Editing a nanobody against a Photorhabdus chaperone

The target is a molecular chaperone from Photorhabdus, or possibly one domain of it: MRIIYINPTQTFELYAAGNIVMPTTHHPNFTIKNNGPAPIRAVNYWSSPFGDYNQYTFIEIQPGETKSLQRLPNPVYFYKVVVINLSGYQYAEAEVTELYPSPHPAL

The starting nanobody, numbered sequentially along its chain: EVQLVESGGGLVQAGESLRLSCAASGSLSNVEWIGWYRQPPGKQREGVAAIDRDGNTAYAESVKGRFAISKANAKNTVYLQMNSLRPEDTAVYYCKVNDVFGSYWGQGTQVTVSS

Predicted starting complex, target first:
């Protein structure tokens, strides 16, 4: 578990991994508790070589809430998770726990 | 935001070599990958070569064995060494950095290979 701080208008890069040679499913799920005062959104993205990042899914977490963001189930070359402060004037404090799901069998 | 400036293009004869440079305004060490693309006359932009943060590389089939991408993090610069150039390599060459907020492209450098 770690604590992050996201300033107003900031997008915080929580996780980034990958390589251009081989896709993988070895990326964490995140459980995020929003200590407030600002609401936040966590978004995950994936990309392939020569491609742009694509959004997979997101969660919105109000002050006092705890929610989990699941990784893509498919192998991807690059994977990112960002946390966005949805307030223009309040900071956000969040508690973040990561968990790597069991890897898929090698294909 | 990273600004990218390509250089090193020019007019060369078939079989000659060129080295392109892509200078970045910010650090390249945290960028997941950087790529070279090209746009031949009258055609769509296509991927050419890419290098990731760990130094792994990928190439378009048409350039494998002739082109080599490299990165100098201390100089915030990515290079494309182009050997055994062919007329079909004639294009505007662009470098690109991806981020979740969008793609960052250079303005391009012209490479013209005469027969």
């Amino acid at each position: 578990m770690r604590i992050i701080y996201i300033n107003p208008t900031q997008t915080f890069e929580l996780y980034a991994a990958g390589n251009i040679v081989m896709p993988t499913t070895h990326h964490p799920n995140f459980t995020i508790k929003n200590n407030g005062p600002a609401p936040i959104r966590a978004v995950n993205y994936w990309s392939s070589p020569f491609g742009d990042y694509n959004q997979y899914t997101f969660i919105e977490i109000q002050p006092g809430e705890t929610k989990s963001l699941q990784r893509l189930p498919n192998p991807v070359y690059f994977y990112k998770v960002v946390v966005i402060n949805l307030s223009g004037y309040q900071y956000a404090e969040a508690e973040v726990t990561e968990l790597y799901p069991s890897p898929h069998p090698a294909l | 935001e990273v600004q990218l400036v390509e250089s090193g293009g020019g007019l060369v004869q078939a079989g000659e070599s060129l080295r392109l440079s892509c200078a970045a305004s910010g650090s390249l060490s945290n960028v997941e990958w950087i790529g070279w693309y090209r746009q031949p006359p009258g055609k769509q932009r296509e991927g050419v070569a890419a290098i990731d943060r760990d130094g792994n590389t990928a190439y378009a089939e048409s350039v494998k064995g002739r082109f080599a991408i490299s990165k100098a993090n201390a100089k915030n610069t990515v290079y494309l060494q182009m050997n055994s150039l062919r007329p079909e390599d004639t294009a505007v060459y662009y470098c690109k950095v991806n981020d979740v907020f969008g793609s960052y492209w250079g303005q391009g450098t012209q490479v013209t290979v005469s027969s």

All structures and binding effects here were computed, not measured.

The first variant was T57L's pair of neighboring CDR2 changes: T57->L + A58->L. T57 grazed the target's I20 and V21, and A58 packed against I20. When these edits were modeled, the complex was stabilized, and the variant became the baseline. L57 stayed peripheral, while L58 reached the target's I20, P49 and F50. The longer side chain probably covered this hydrophobic patch better.

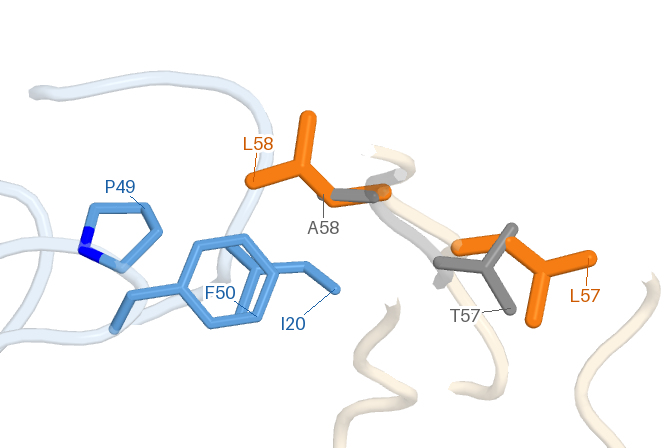
T57->L + A58->L near the target's I20, P49 and F50, with old side chains gray, new ones orange and target residues blue. Each close-up shows one of several predicted models, with close polar atoms joined by dashes; the text counts only contacts that most of the models share.

Next came K96->Y + N98->R + F101->L in CDR3. K96 had a salt bridge to the target's D52, N98 brushed S47 and G51 through Y53, and F101 rested on T11 and V82. The binder ended up with better predicted binding, and all three edits were carried forward. The bridge vanished and L101 shifted to the target's E13. R98 hydrogen-bonded to S47 and the G51 backbone and lay against Y53, suggesting that arginine's reach suited this loop.

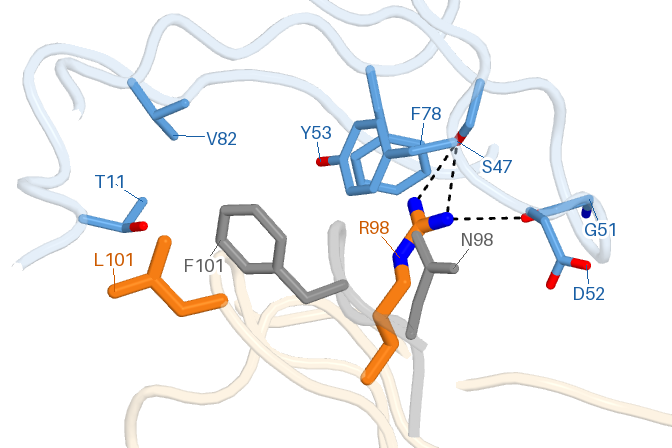
N98->R and F101->L beside target residues including T11, S47, G51 and Y53.

L58->A + R98->N restored two starting residues, removing the leucine on the hydrophobic patch and the arginine at the target's S47 and G51. This was predicted to weaken binding sharply, and the baseline stood. No reliable pose emerged. At least one of the two longer side chains apparently mattered.

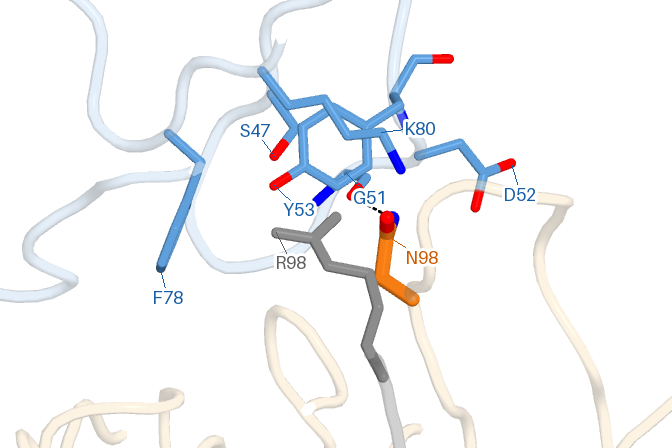
R98->N near the target's S47, G51 and Y53.

A50->R + D54->S + V100->A spanned CDR2 and CDR3. A50 touched the target's F50, D54 skimmed N19, and V100 packed on E13, A16 and K80, with a backbone hydrogen bond to K80. The variant was expected to have far lower affinity and was dropped. Its placement was uncertain, but arginine may have crowded the target's F50, or alanine may have left a gap at 100.

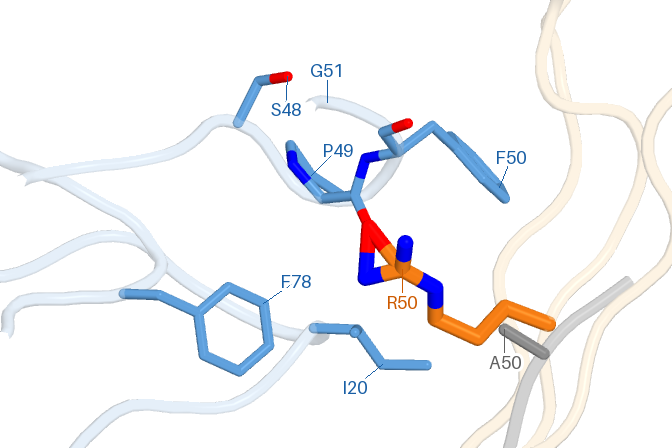
A50->R near the target's I20, P49 and F50.

I34->V + R53->K changed a CDR1 and a CDR2 residue, neither in steady contact with the target. Against the baseline, the computed effect was an improvement, and both edits were kept. The new residues made no steady contact either, so contacts did not explain the gain.

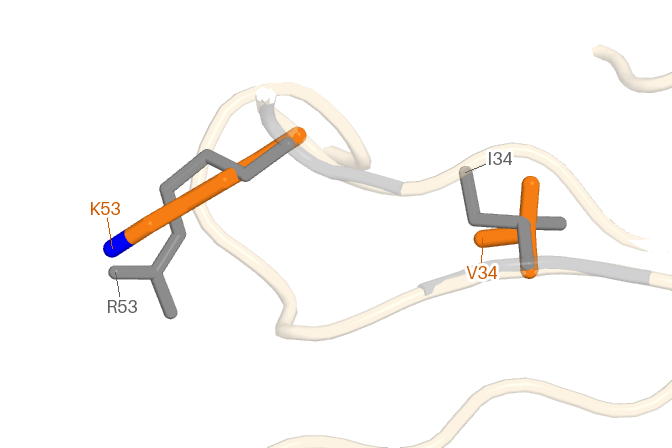
I34->V + R53->K, with no target residue close enough to draw.

In I51->W + D52->R + L101->I, the binder's I51 had grazed the target's I20, its D52 had packed on N19 and I20 and hydrogen-bonded to the I20 backbone, and its L101 had touched E13. Predicted affinity fell steeply, so the baseline stayed. The model could not settle on a pose. The bulky CDR2 replacements may have disrupted the fit around I20.

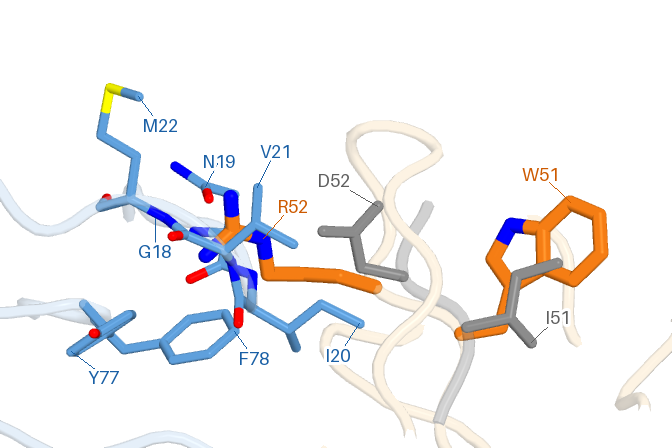
I51->W and D52->R laid onto the baseline's pose, near the target's N19, I20 and V21.

E32->D + V100->G shortened two side chains. E32, in CDR1, hydrogen-bonded to the target's Y53 and packed on Y53 and F78, while V100 sat among E13, A16 and K80. The modeled complex was strongly destabilized, and neither edit was kept. D32 traded its contacts for a salt bridge to K80, and G100 hardly touched the target. The bridge apparently could not repay the lost packing.

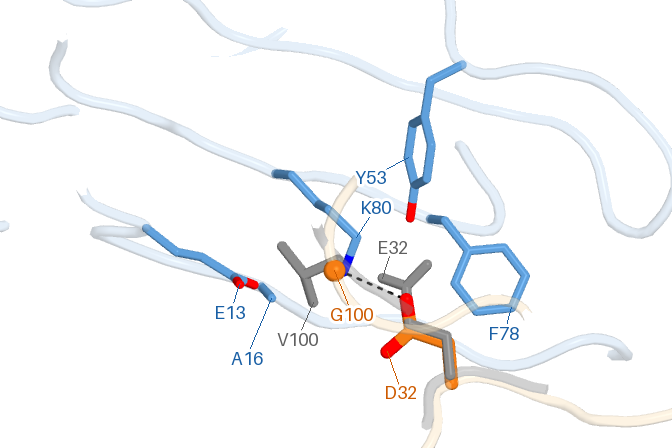
E32->D + V100->G near the target's E13, A16, Y53, F78 and K80.

E32->W + D52->S + N56->I replaced the binder's contacts with the target's Y53 and F78, with N19 and I20, and with I20 and V21, respectively. Predicted binding ended up much worse, and the variant was discarded. It had no dependable pose, though losing the hydrogen bonds from the binder's E32 and D52 was a plausible cause.

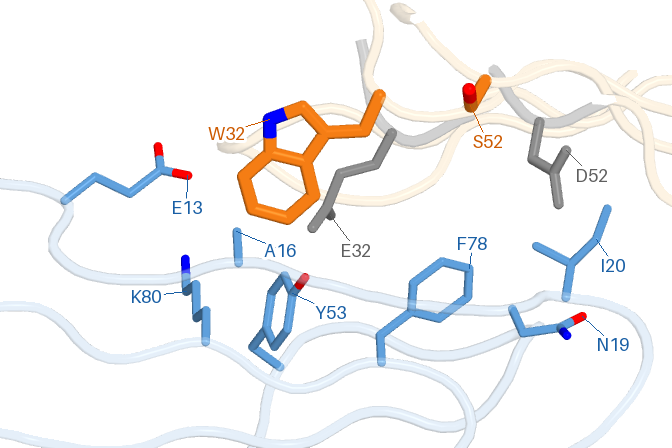
E32->W and D52->S near the target's N19, I20, Y53 and F78.

L58->A + R98->N then returned, this time on the baseline carrying V34 and K53. L58 still covered the hydrophobic patch, and R98 still held the target's S47, G51 and Y53. The pair was predicted to weaken binding greatly and was set aside. Again no trustworthy pose formed, suggesting that the dependence on one or both residues persisted.

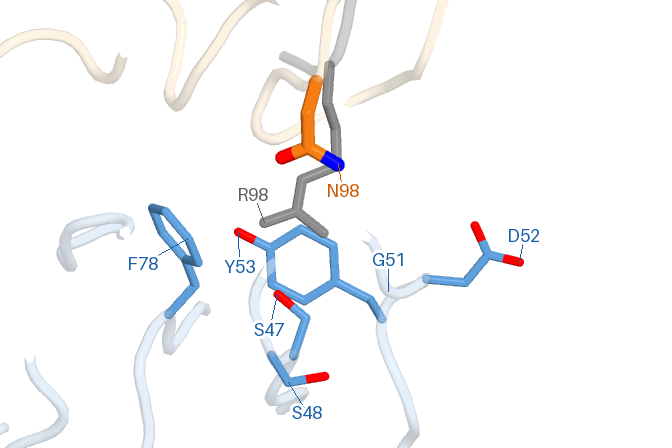
R98->N beside the target's S47, S48, G51 and Y53.

D54->E + R98->K preserved both charges. D54 now had no steady contact, while R98 bonded to the target's S47 and G51. Affinity was expected to drop a long way, and the baseline remained. Yet K98 kept arginine's contacts, and E54 merely brushed the target's N19. The contacts offered no clear explanation.

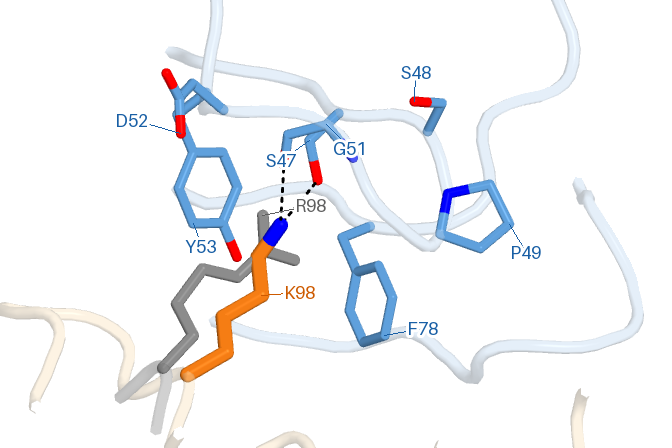
R98->K near the target's S47, G51 and Y53.

Y96->K + S103->K put lysines at two CDR3 positions that lacked steady contacts. The computed effect on binding was about neutral, and the baseline was retained. Both lysines formed salt bridges with the target's D52. Such pairings may gain little where water competes for the charges.

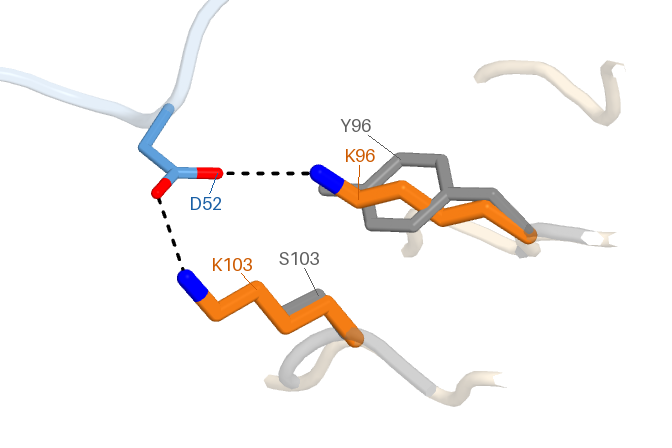
Y96->K + S103->K beside the target's D52.

D54->E + L101->V altered the noncontacting aspartate and the leucine resting on the target's E13. Predicted affinity went far down, and the edits were dropped. The shorter V101 only grazed E13, which may have cost packing. However, E54, again skimming N19, also appeared in the weak K98 variant and could have been responsible.

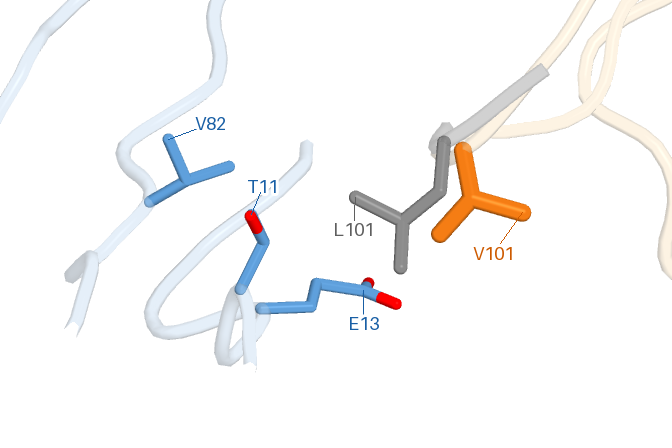
L101->V near the target's T11, E13 and V82.

A50->S + N56->Y + R98->Y changed the binder residues at the target's F50, at I20 and V21, and at S47, G51 and Y53. In the model, the complex was heavily destabilized, leaving the baseline in place. No convincing pose was found. Tyrosine may have been unable to reproduce the hydrogen bonds of R98, though any of the edits could have contributed.

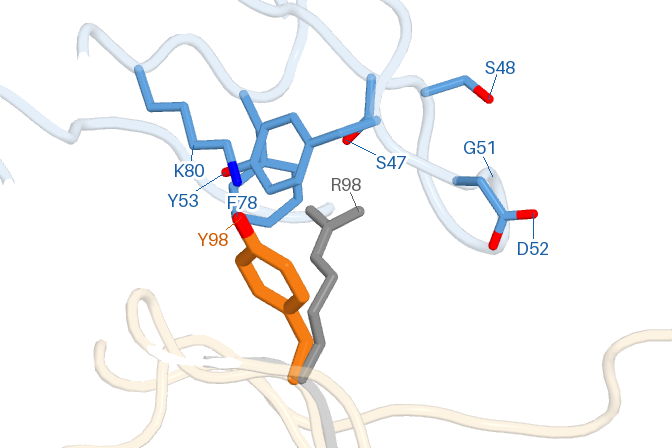
R98->Y laid onto the baseline's pose, near the target's S47, G51 and Y53.

L58->I + L101->Y swapped the leucine on the target's I20, P49 and F50 and the one on E13. The binder came out with far poorer predicted binding and was not kept. I58 held its patch and added V21, and Y101 still met E13, but the binder's V100 lost its packing on A16 and K80. The larger ring may have displaced its neighbor.

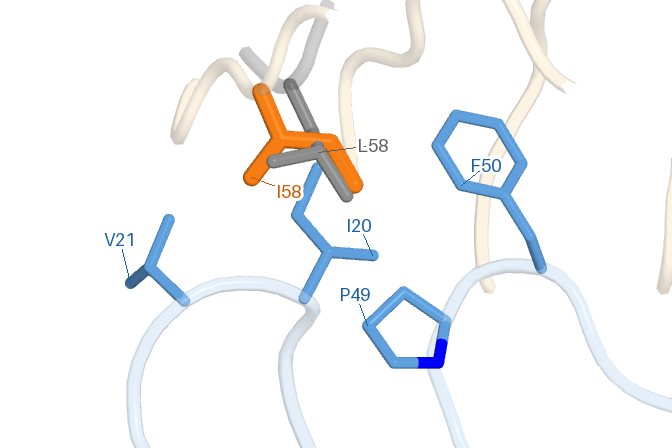
L58->I against the target's I20, V21, P49 and F50.

E32->Q + Y96->K + V100->I involved the glutamate on the target's Y53 and F78, the noncontacting tyrosine, and the valine on E13, A16 and K80. It was predicted to weaken binding severely, so the baseline held. K96 regained its bridge to the target's D52, and the hydrogen bonds at 32 and 100 survived. But Q32 stopped packing on Y53, I100 on K80, and L101 on E13, suggesting that close fit mattered more than the bridge.

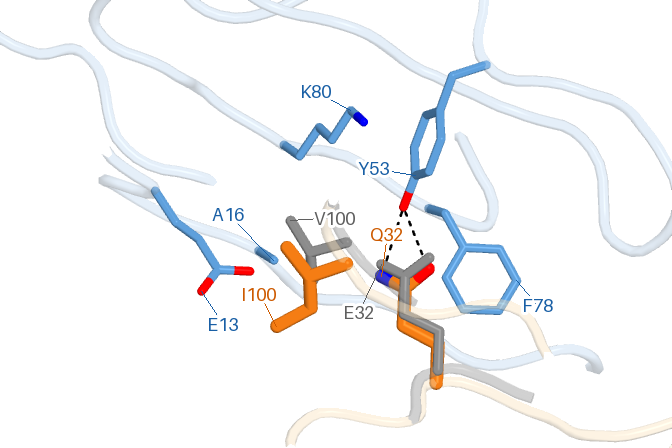
E32->Q and V100->I near the target's E13, A16, Y53, F78 and K80.

Y96->F + L101->I removed a hydroxyl with no steady target contact and reshaped the leucine on the target's E13. Expected affinity was much lower, and the variant was dropped. F96 also made no steady contact, while I101 scarcely reached E13. As with valine, branching near the backbone may have fitted poorly at 101.

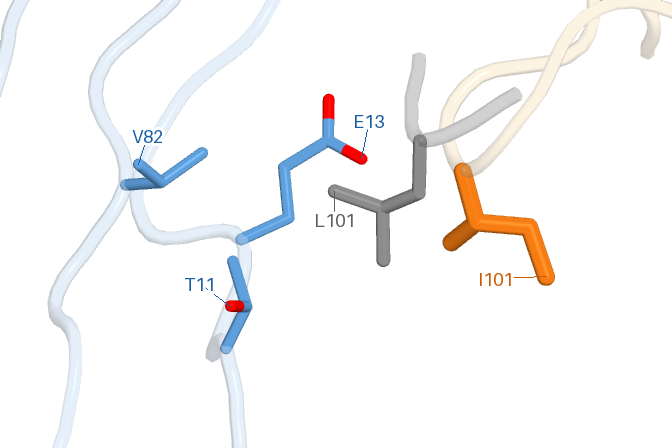
L101->I near the target's T11, E13 and V82.

E32->F + L57->F placed rings where glutamate had engaged the target's Y53 and F78 and leucine had grazed I20 and V21. The computed effect was a large reduction in binding, and the baseline stayed. F57 remained peripheral. F32 packed on A16, A17 and F78 but lost Y53, and V100 stopped packing on K80. Extra hydrophobic surface apparently did not compensate.

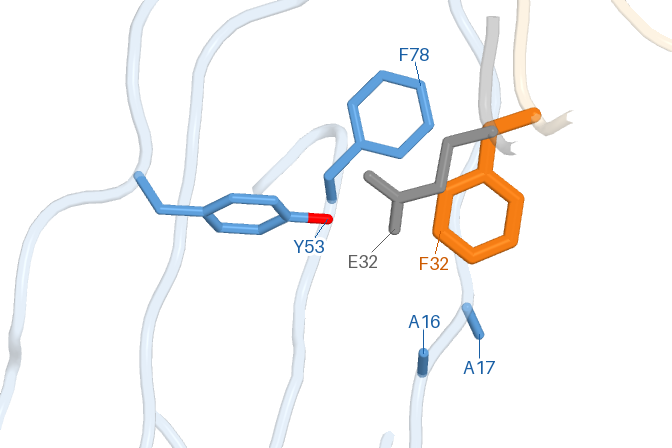
E32->F near the target's A16, A17, Y53 and F78.

The best design was therefore the baseline carrying I34->V + R53->K + T57->L + A58->L + K96->Y + N98->R + F101->L. It had a confidently modeled interface and was predicted to bind far better than the start: EVQLVESGGGLVQAGESLRLSCAASGSLSNVEWVGWYRQPPGKQREGVAAIDKDGNLLYAESVKGRFAISKANAKNTVYLQMNSLRPEDTAVYYCYVRDVLGSYWGQGTQVTVSS

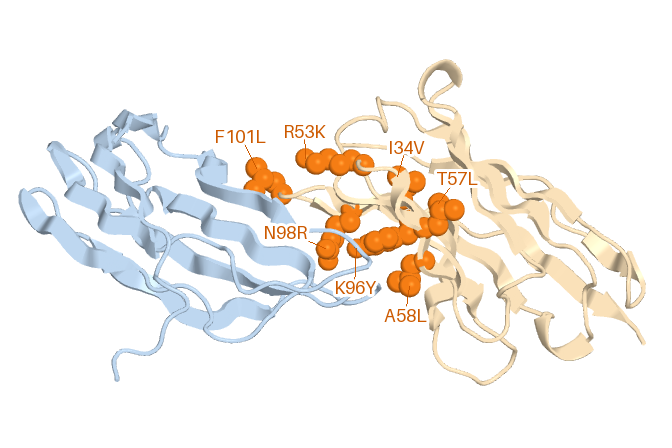
The final complex, with the target pale blue, the binder pale orange and side chains that differ from the start as orange spheres.

The predictions favored hydrophobic cover for the target's I20, P49, F50 and F78, supplied by the binder's W33, small A50 and L58. The framework's Y37 also packed on F50 and hydrogen-bonded to its backbone. Around that patch they favored polar side chains with the reach to do their jobs: the binder's D52 at the I20 backbone, N56 against I20 and V21, E32 at Y53, and R98 at S47 and G51. Near the target's E13, A16 and K80, they favored the medium-sized aliphatic pair V100 and L101.

They argued against seeking salt bridges to the target's D52 or K80 at the expense of packing, and against large rings at 32, bulky residues at 50 through 52, or reshaping 100 and 101, even conservatively. Every variant combined edits, so these preferences are inferences from combinations, and W33 and Y37 were never varied.